# Mutating a nanobody against a C-type lectin domain-containing protein

The target, a C-type lectin domain-containing protein from Laurasiatheria: MACQKRPSGHLVSVLSGAEGSFVASLVKNNLKTLSDVWIGLHDPTEGSEPNASGWEWSSTDVLNYVAWERNPATVSNPGYCGSLSRSSGYLRWRDYNCYVKLPYVCKFKD

The starting nanobody, numbered sequentially along its chain: QVQLQESGGGLVQAGDSLRLSCAASGRPVSTIGVGWFRQAPGKEREFVAASWRTTYLADSVKGRFTISRNNAKNTVYLQMNSLKPEDTAVYYCVALTLTRDSSYSLNVIEIYWGQGTQVTVSS

Predicted structure:
Amino acid sequence: MACQKRPSGHLVSVLSGAEGSFVASLVKNNLKTLSDVWIGLHDPTEGSEPNASGWEWSSTDVLNYVAWERNPATVSNPGYCGSLSRSSGYLRWRDYNCYVKLPYVCKFKD
Amino acid sequence: QVQLQESGGGLVQAGDSLRLSCAASGRPVSTIGVGWFRQAPGKEREFVAASWRTTYLADSVKGRFTISRNNAKNTVYLQMNSLKPEDTAVYYCVALTLTRDSSYSLNVIEIYWGQGTQVTVSS
Repeated sequence: MACQKRPSGHLVSVLSGAEGSFVASLVKNNLKTLSDVWIGLHDPTEGSEPNASGWEWSSTDVLNYVAWERNPATVSNPGYCGSLSRSSGYLRWRDYNCYVKLPYVCKFKD
Repeated sequence: QVQLQESGGGLVQAGDSLRLSCAASGRPVSTIGVGWFRQAPGKEREFVAASWRTTYLADSVKGRFTISRNNAKNTVYLQMNSLKPEDTAVYYCVALTLTRDSSYSLNVIEIYWGQGTQVTVSS
């Protein structure tokens, strides 16, 4: 499990536009990757809930702020994990194939 | 891994200065990114300042706030001058590391959050 080197560790949640801009800046300046980057978004219902309402943060933070590049409910064959979209400068989210290996961001609370 | 403890918050009057401290352990602050966020009641958490390779300050605090560190004490500081009531918030220290997941040969950014310290600026 990613980010589990201590109990408070989770794939990052993005809970506001300011937090999203901060994370995008970290990724752009420090990961030096040509790919999307994993965050803690996933849909454990695999699209069975309408209007993408099955998506949640692995951290269990409430999913109120959304920054989808495209609404996953409009995608005919969506992925069920969420990534920061490279083409959006990592400011927007993309549904993505959960089995692809990508760099990722962890959040740890004390 | 990094552990963070903020201190130095309190109640001050508008125009006053205050310095927040963030004691770090687990990694030398000279080798990692450091930053500060704040959250006012009923508002979203907002970026204040960060220093990894360059220093960044939010527009709302430029000219008033300074981020710095003392490597010998492994401590990060936020110097807050000319405080305003709108600076009232819980202030969080963050630490930023770049590491490698050797199991998958993938780079990882790790963000460590402190528990926060309250700053209240009365008018």

All structures and binding effects described here are computed predictions, and none has been measured.

## Step 1: L106V and N107D

Compared with the starting design, does the version with L106V and N107D have better predicted binding? Yes, it improves.

Both mutations lie in the binder's CDR3 loop. L106 rests against target K101, L102 and P103, while the shorter valine covers L102, P103 and Y104. Binder N107 only grazes the target, but D107 pairs its backbone with that of target Y104. Valine favors an extended backbone, which may help this pairing, though neither mutation can be credited alone. Both are carried forward in the current lead.

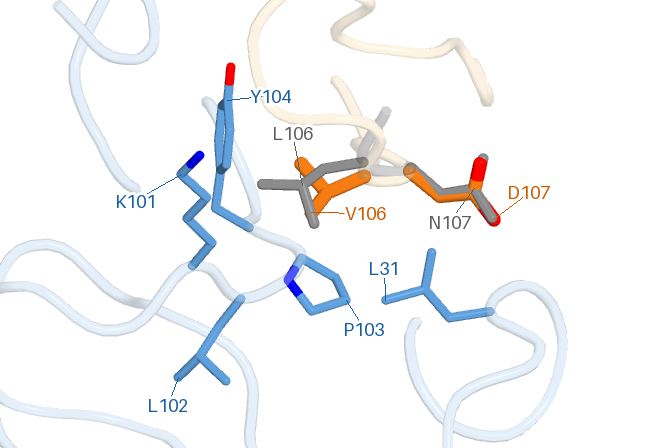
L106V and N107D near target L31 and K101 to Y104, with old side chains gray, new ones orange and target residues blue. Throughout, dashed lines are the polar contacts of just the one model drawn; the discussion ignores those that don't recur across predictions.

## Step 2: I109W

Which tag fits the prediction for I109W: better, worse or tie? Worse.

In CDR3, I109 nestles among target L26, V27, L31 and V105 and forms backbone hydrogen bonds with target Y104 and C106. Tryptophan keeps those bonds but leaves L31 and spreads toward target N30, T33, V37 and P103. Its large ring probably fits this hydrophobic patch less well, despite touching more residues. I109 stays.

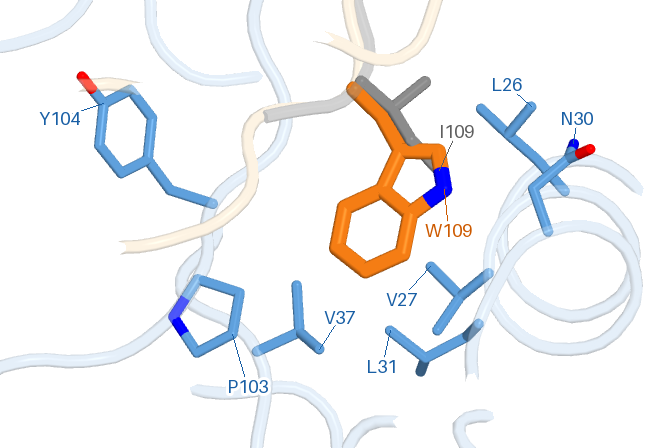
I109W among target L26, V27, N30, L31, V37, P103 and Y104.

## Step 3: V106G

Does predicted binding drop with V106G? Yes, it drops.

Glycine gives up the valine's contacts with target L102, P103 and Y104. Nearby, binder Y104 shifts off target K101, and binder Y112 loses target R6. With no side chain, glycine may make this stretch of CDR3 too flexible. The lead keeps V106.

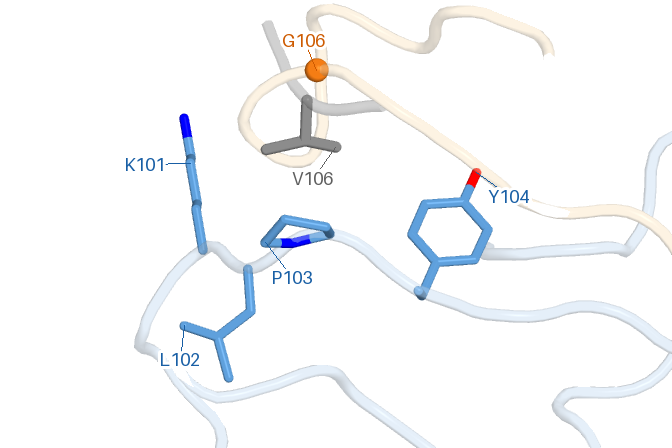
V106G beside target K101, L102, P103 and Y104.

## Step 4: L98R

Is L98R expected to let the binder engage the target more strongly? No, about as strongly.

CDR3 residue L98 only brushes target N30 and L31. Arginine reaches farther, hydrogen bonding to the N30 backbone and leaning on L31. The cost of ordering a long, charged side chain may cancel that gain, and the mutation is not kept.

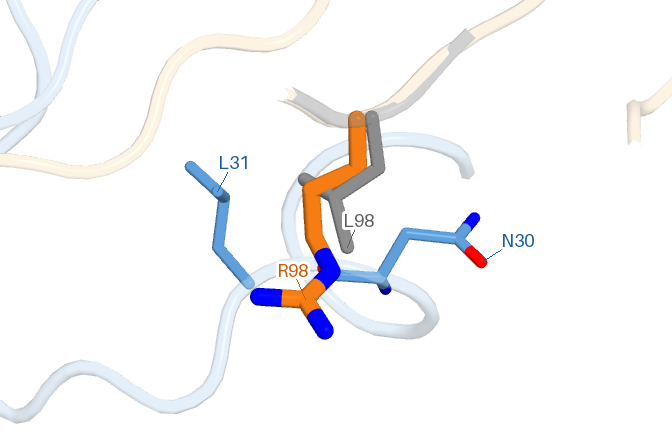
L98R beside target N30 and L31.

## Step 5: R53I and Y112V

Do R53I and Y112V make a better, worse or equivalent binder in the prediction? A far worse binder.

In the lead, R53 of CDR2 skims target N29 and N30, while Y112 of CDR3 lies against target R6 and F108. The variant cannot be placed reliably, so its contacts are unknown. Losing the aromatic ring is a plausible cost, but the two effects cannot be separated. Both mutations are dropped.

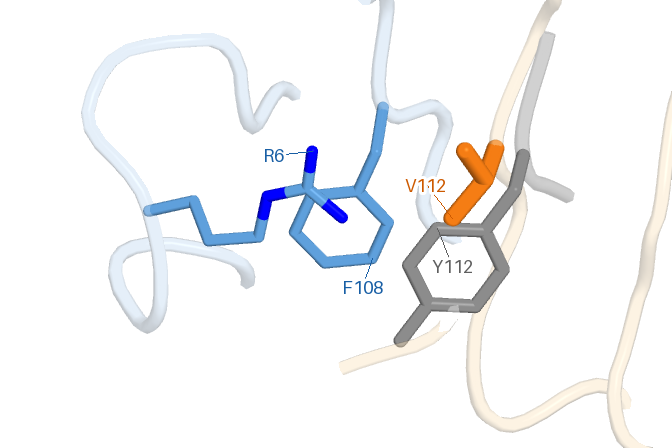
Y112V near target R6 and F108, with the variant laid onto the earlier design's pose.

## Step 6: I111P

Against the current lead, does I111P improve modelled binding? No, it declines sharply.

CDR3 residue I111 touches target L26 and V105, and its backbone pairs with target C106 and F108. No dependable pose emerges for the variant. Proline lacks an amide hydrogen and fits poorly in a strand, so it probably disrupts that pairing. I111 stays.

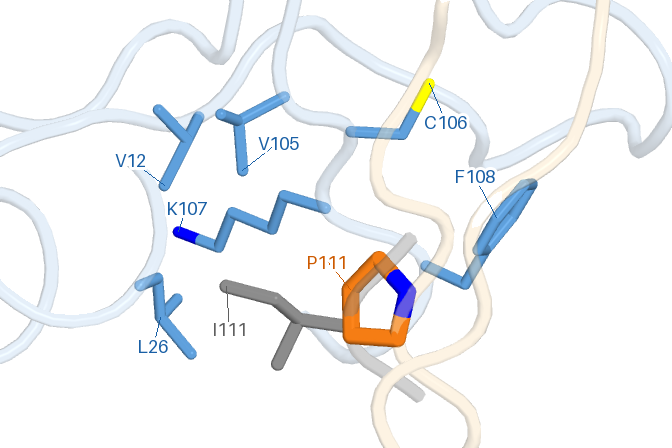
I111P with target V12, L26 and V105 to F108.

## Step 7: E110W and I111E

Is the predicted result of E110W with I111E better, worse or a tie? Worse, by a wide margin.

In the lead's CDR3, E110 forms a salt bridge with target K5 and touches F108, while I111 faces hydrophobic residues. The variant binds in a different pose. W110 meets target F22 and pairs its backbone with target F108 and D110, and E111 forms a salt bridge with target R6 but sits near the like-charged D110. A charge at a hydrophobic position could drive this rearrangement, though neither mutation is tested alone. Neither is kept.

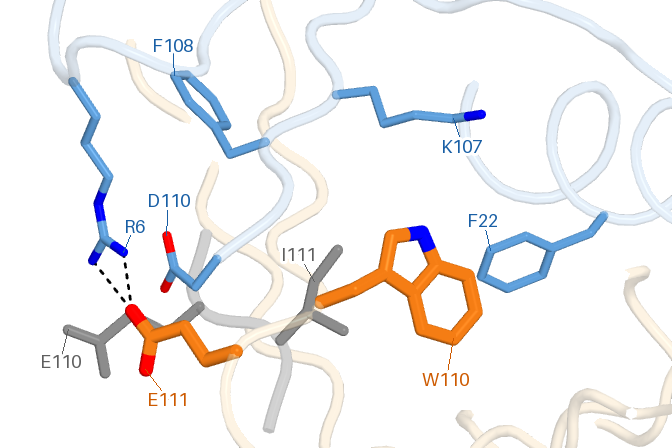
E110W and I111E near target R6, F22, K107, F108 and D110, with the old binder laid onto the new pose.

## Step 8: Y56I

Does computed binding fall with Y56I? No, it holds steady.

Y56 in CDR2 has only glancing contact with target N29, and isoleucine makes no lasting contact. There seems to be little to lose here in this lead, which retains Y56.

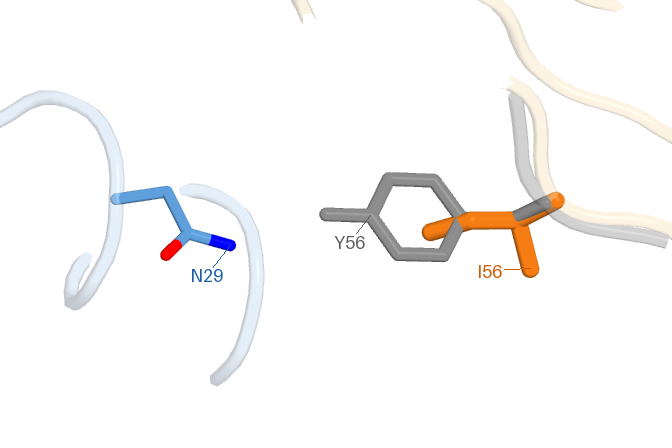
Y56I near target N29.

## Step 9: D101K

Will D101K give stronger predicted engagement? No, weaker.

D101 in CDR3 sits against target Y104 and hydrogen bonds to it. Lysine hardly reaches that tyrosine. A short hydrogen bond acceptor appears to suit this spot better than a long, positive side chain, and D101 remains.

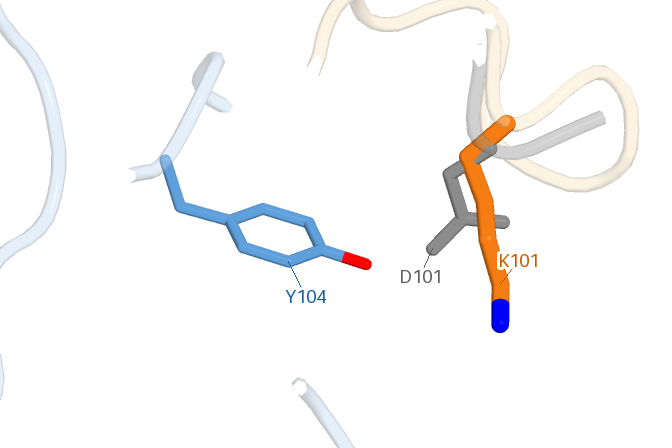
D101K beside target Y104.

## Step 10: A50Y

How does A50Y come out in the prediction: better binder, worse binder or equivalent? Better binder.

The small A50 of CDR2 scarcely reaches target F22. Tyrosine lies along the target helix at F22, S25 and L26 and hydrogen bonds to S25, apparently filling space that alanine leaves empty. A50Y joins the current lead.

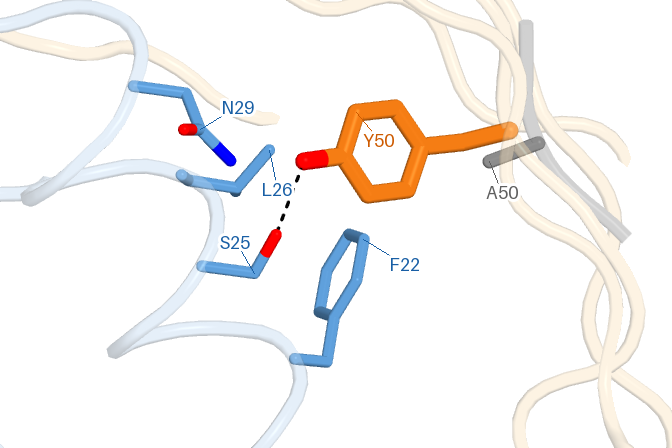
A50Y beside target F22, S25, L26 and N29.

## Step 11: L98H and Y112I

Compared with the current lead, is binding predicted to improve with L98H and Y112I? No, it declines.

Both lie in CDR3. Histidine turns the leucine's faint contacts into a hydrogen bond to the target N30 backbone and packing against L31. I112 keeps target F108 but loses R6, and binder E110 loses its packing against target K5. Since similar contacts from L98R make little difference, suspicion falls on Y112I, but this step does not isolate it. Neither is adopted.

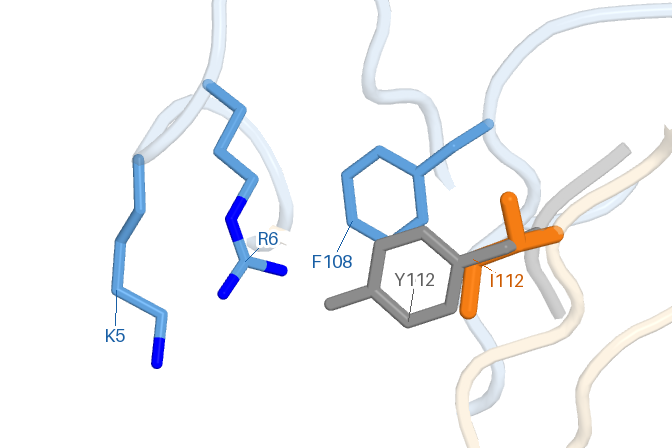
Y112I near target K5, R6 and F108.

## Step 12: W52F

Better, worse or tie: what is predicted for W52F? Worse.

W52 in CDR2 spans target L26 and N30, whereas phenylalanine just grazes N30. Binder Y50 also loses its hydrogen bond to target S25. The larger ring probably covers this end of the helix more fully, and W52 stays.

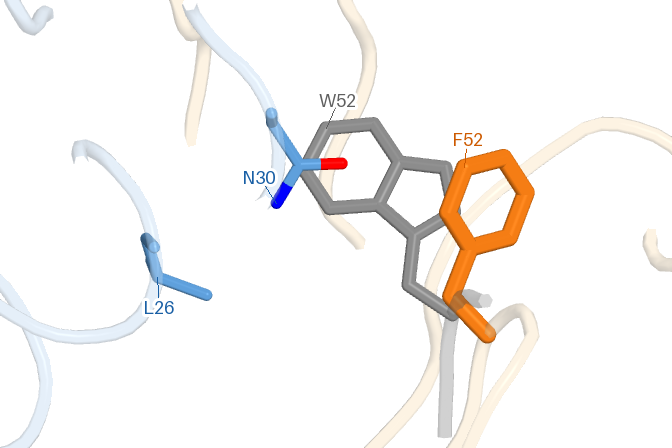
W52F beside target L26 and N30.

## Step 13: Y50F

Does modelled binding drop with Y50F? Yes, it drops steeply.

Phenylalanine still touches target F22 and L26 but loses both the packing and the hydrogen bond at S25. Its neighbors suffer too: binder F47 loses target F22, W52 loses target L26, and Y56 loses a hydrogen bond to target N29. The hydroxyl may help seat this whole face of the binder, so the loss need not reflect one bond alone. Y50 is retained.

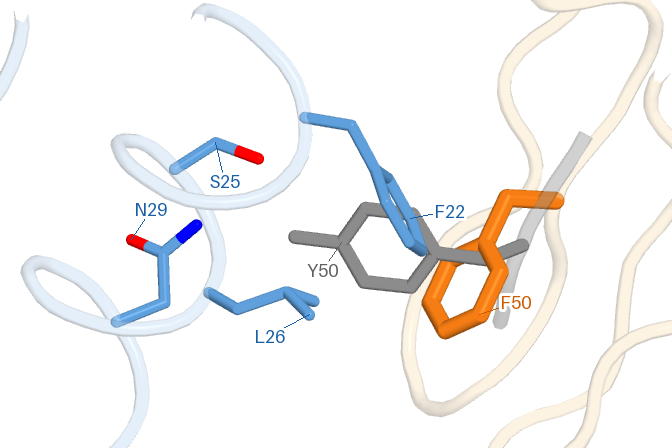
Y50F beside target F22, S25, L26 and N29.

## Step 14: L96V

Is L96V predicted to make the binder hold the target more strongly? Yes, more strongly.

Leucine and valine at this CDR3 position both contact target F22 and L26. Elsewhere, binder V2 loses a backbone hydrogen bond to target R6, F47 leaves target F22, and Y50 loses its hydrogen bond to target S25. The contacts do not explain the gain, though they suggest the S25 bond is dispensable here. L96V enters the current lead.

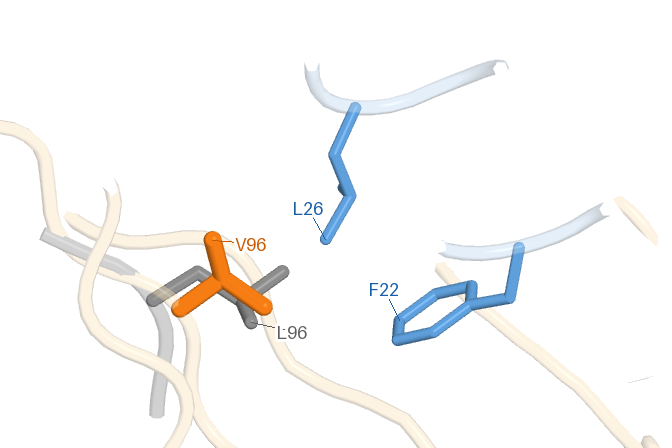
L96V beside target F22 and L26.

## Step 15: Y104Q and D107L

With Y104Q and D107L, is the binder expected to be better, worse or equivalent? Equivalent.

In CDR3, binder Y104 rests on target K101, a contact that glutamine largely gives up. L107 keeps the aspartate's backbone bond to target Y104 and adds contact with target L31. The changes may offset each other, or both may matter little. Neither is carried forward.

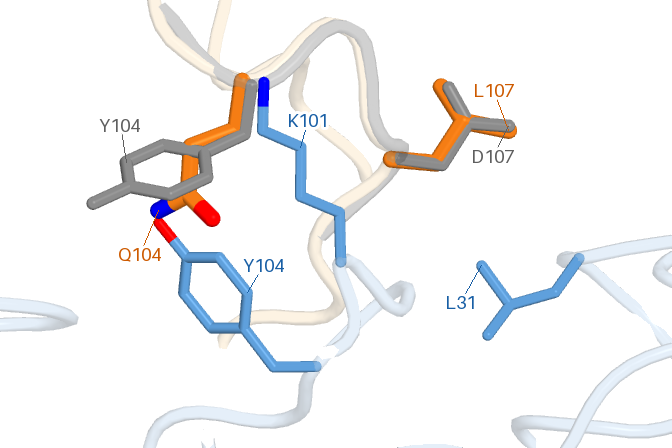
Binder mutations Y104Q and D107L near target L31, K101 and Y104.

## Step 16: Y50A and D107L

Relative to the current lead, do Y50A and D107L improve computed binding? No, it declines greatly.

In the lead, Y50 covers target F22 and L26, and D107 pairs with the backbone of target Y104. The variant's placement is too uncertain to read contacts from. Because D107L is tolerated alongside Y104Q, removal of the Y50 ring is the likelier cause. Both mutations are discarded.

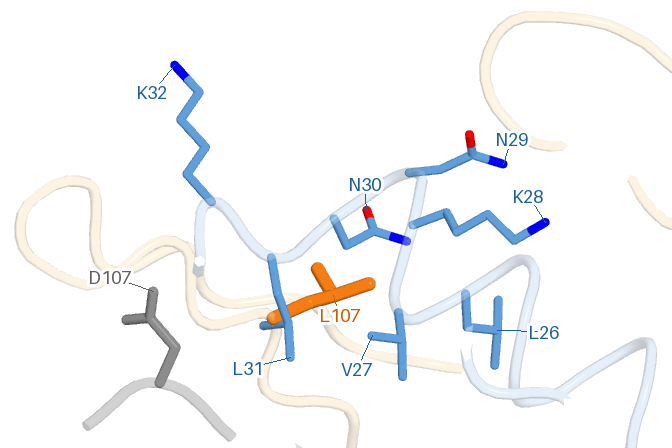
D107L near target L26 to K32, with the variant laid onto the earlier design's pose.

## Step 17: Y50A and V106L

Which describes the prediction for Y50A with V106L: better, worse or tie? Much worse.

Both mutations restore starting residues, and the pose changes. A50 loses target F22 and L26 and only skims S25. L106 leaves the valine's site for target L26, N30, L31 and V105, pairing its backbone with target Y104 and C106. Binder I109 plays much that role in the lead, which suggests that CDR3 slips along the target strand. Neither mutation can be blamed alone, and neither is kept.

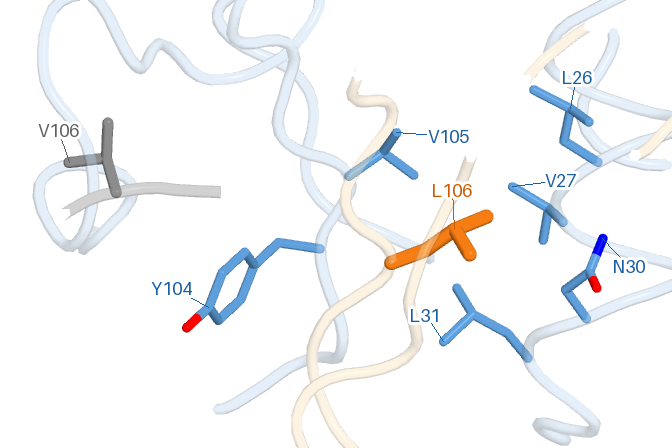
V106L among target L26, V27, N30, L31, Y104 and V105, with the old binder laid onto the new pose.

## Step 18: V96T

Does V96T lower predicted binding? No, it holds steady.

Threonine has nearly the shape of valine and keeps the contacts with target F22 and L26, while binder V2 regains its backbone bond to target R6. A compact, branched shape may matter more here than strict hydrophobicity. V96 stays.

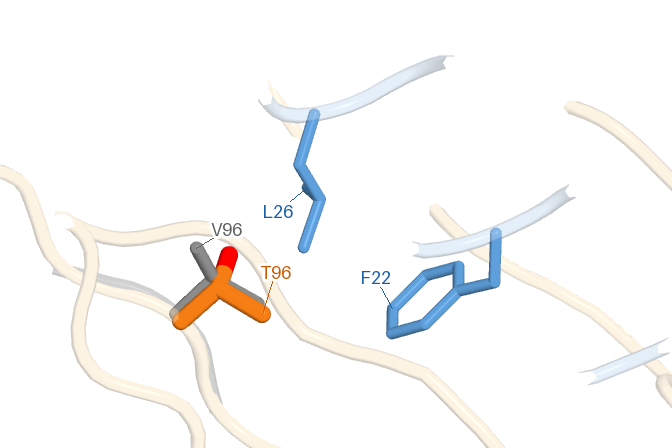
V96T beside target F22 and L26.

## Step 19: V106A

Will V106A let the modelled binder engage more strongly? No, about as strongly.

Valine contacts target L102, P103 and Y104, while alanine only brushes the first two. Binder Y104 gains hydrogen bonds to target W38 and the L102 backbone, which may compensate. Alanine also restrains the backbone more than glycine, which could explain their different outcomes. The lead keeps V106.

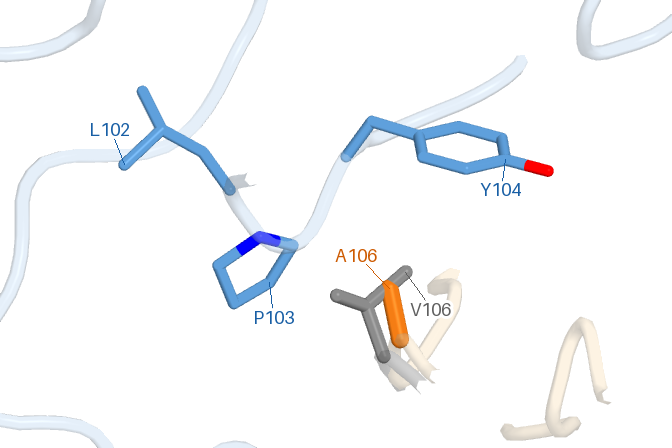
V106A beside target L102, P103 and Y104.

## The design with A50Y, L96V, L106V and N107D

The best design overall is the lead from step 14. Its interface is modelled with confidence, and it is predicted to bind far better than the starting nanobody.

Its sequence: QVQLQESGGGLVQAGDSLRLSCAASGRPVSTIGVGWFRQAPGKEREFVAYSWRTTYLADSVKGRFTISRNNAKNTVYLQMNSLKPEDTAVYYCVAVTLTRDSSYSVDVIEIYWGQGTQVTVSS

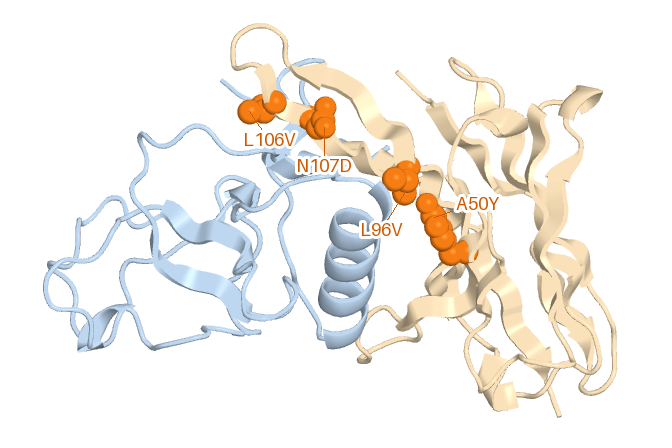
The whole final complex, with the target pale blue, the binder pale orange and side chains that differ from the start as orange spheres.

## What this target wants from a binder

The predictions favor a binder that runs along the target's strand, with binder D107, I109, I111 and W113 making backbone hydrogen bonds from target Y104 to D110. Isoleucines at binder positions 109 and 111 suit the hydrophobic patch around target L26 and V105. Beside them, the favored design has D101 hydrogen bonding to target Y104, an acidic E110 facing target K5, and an aromatic Y112 against target R6 and F108.

Against the target helix at F22 and L26, the predictions favor tyrosine at binder position 50 and a compact valine or threonine at 96, with tryptophan preferred to phenylalanine nearby at 52. Valine or alanine serves at binder position 106, while the single mutations at 56 and 98 make little difference.

The predictions argue against proline at binder position 111, and probably a charge there too. They also disfavor tryptophan at 109, glycine at 106, lysine at 101, and trimming Y50, even by just its hydroxyl.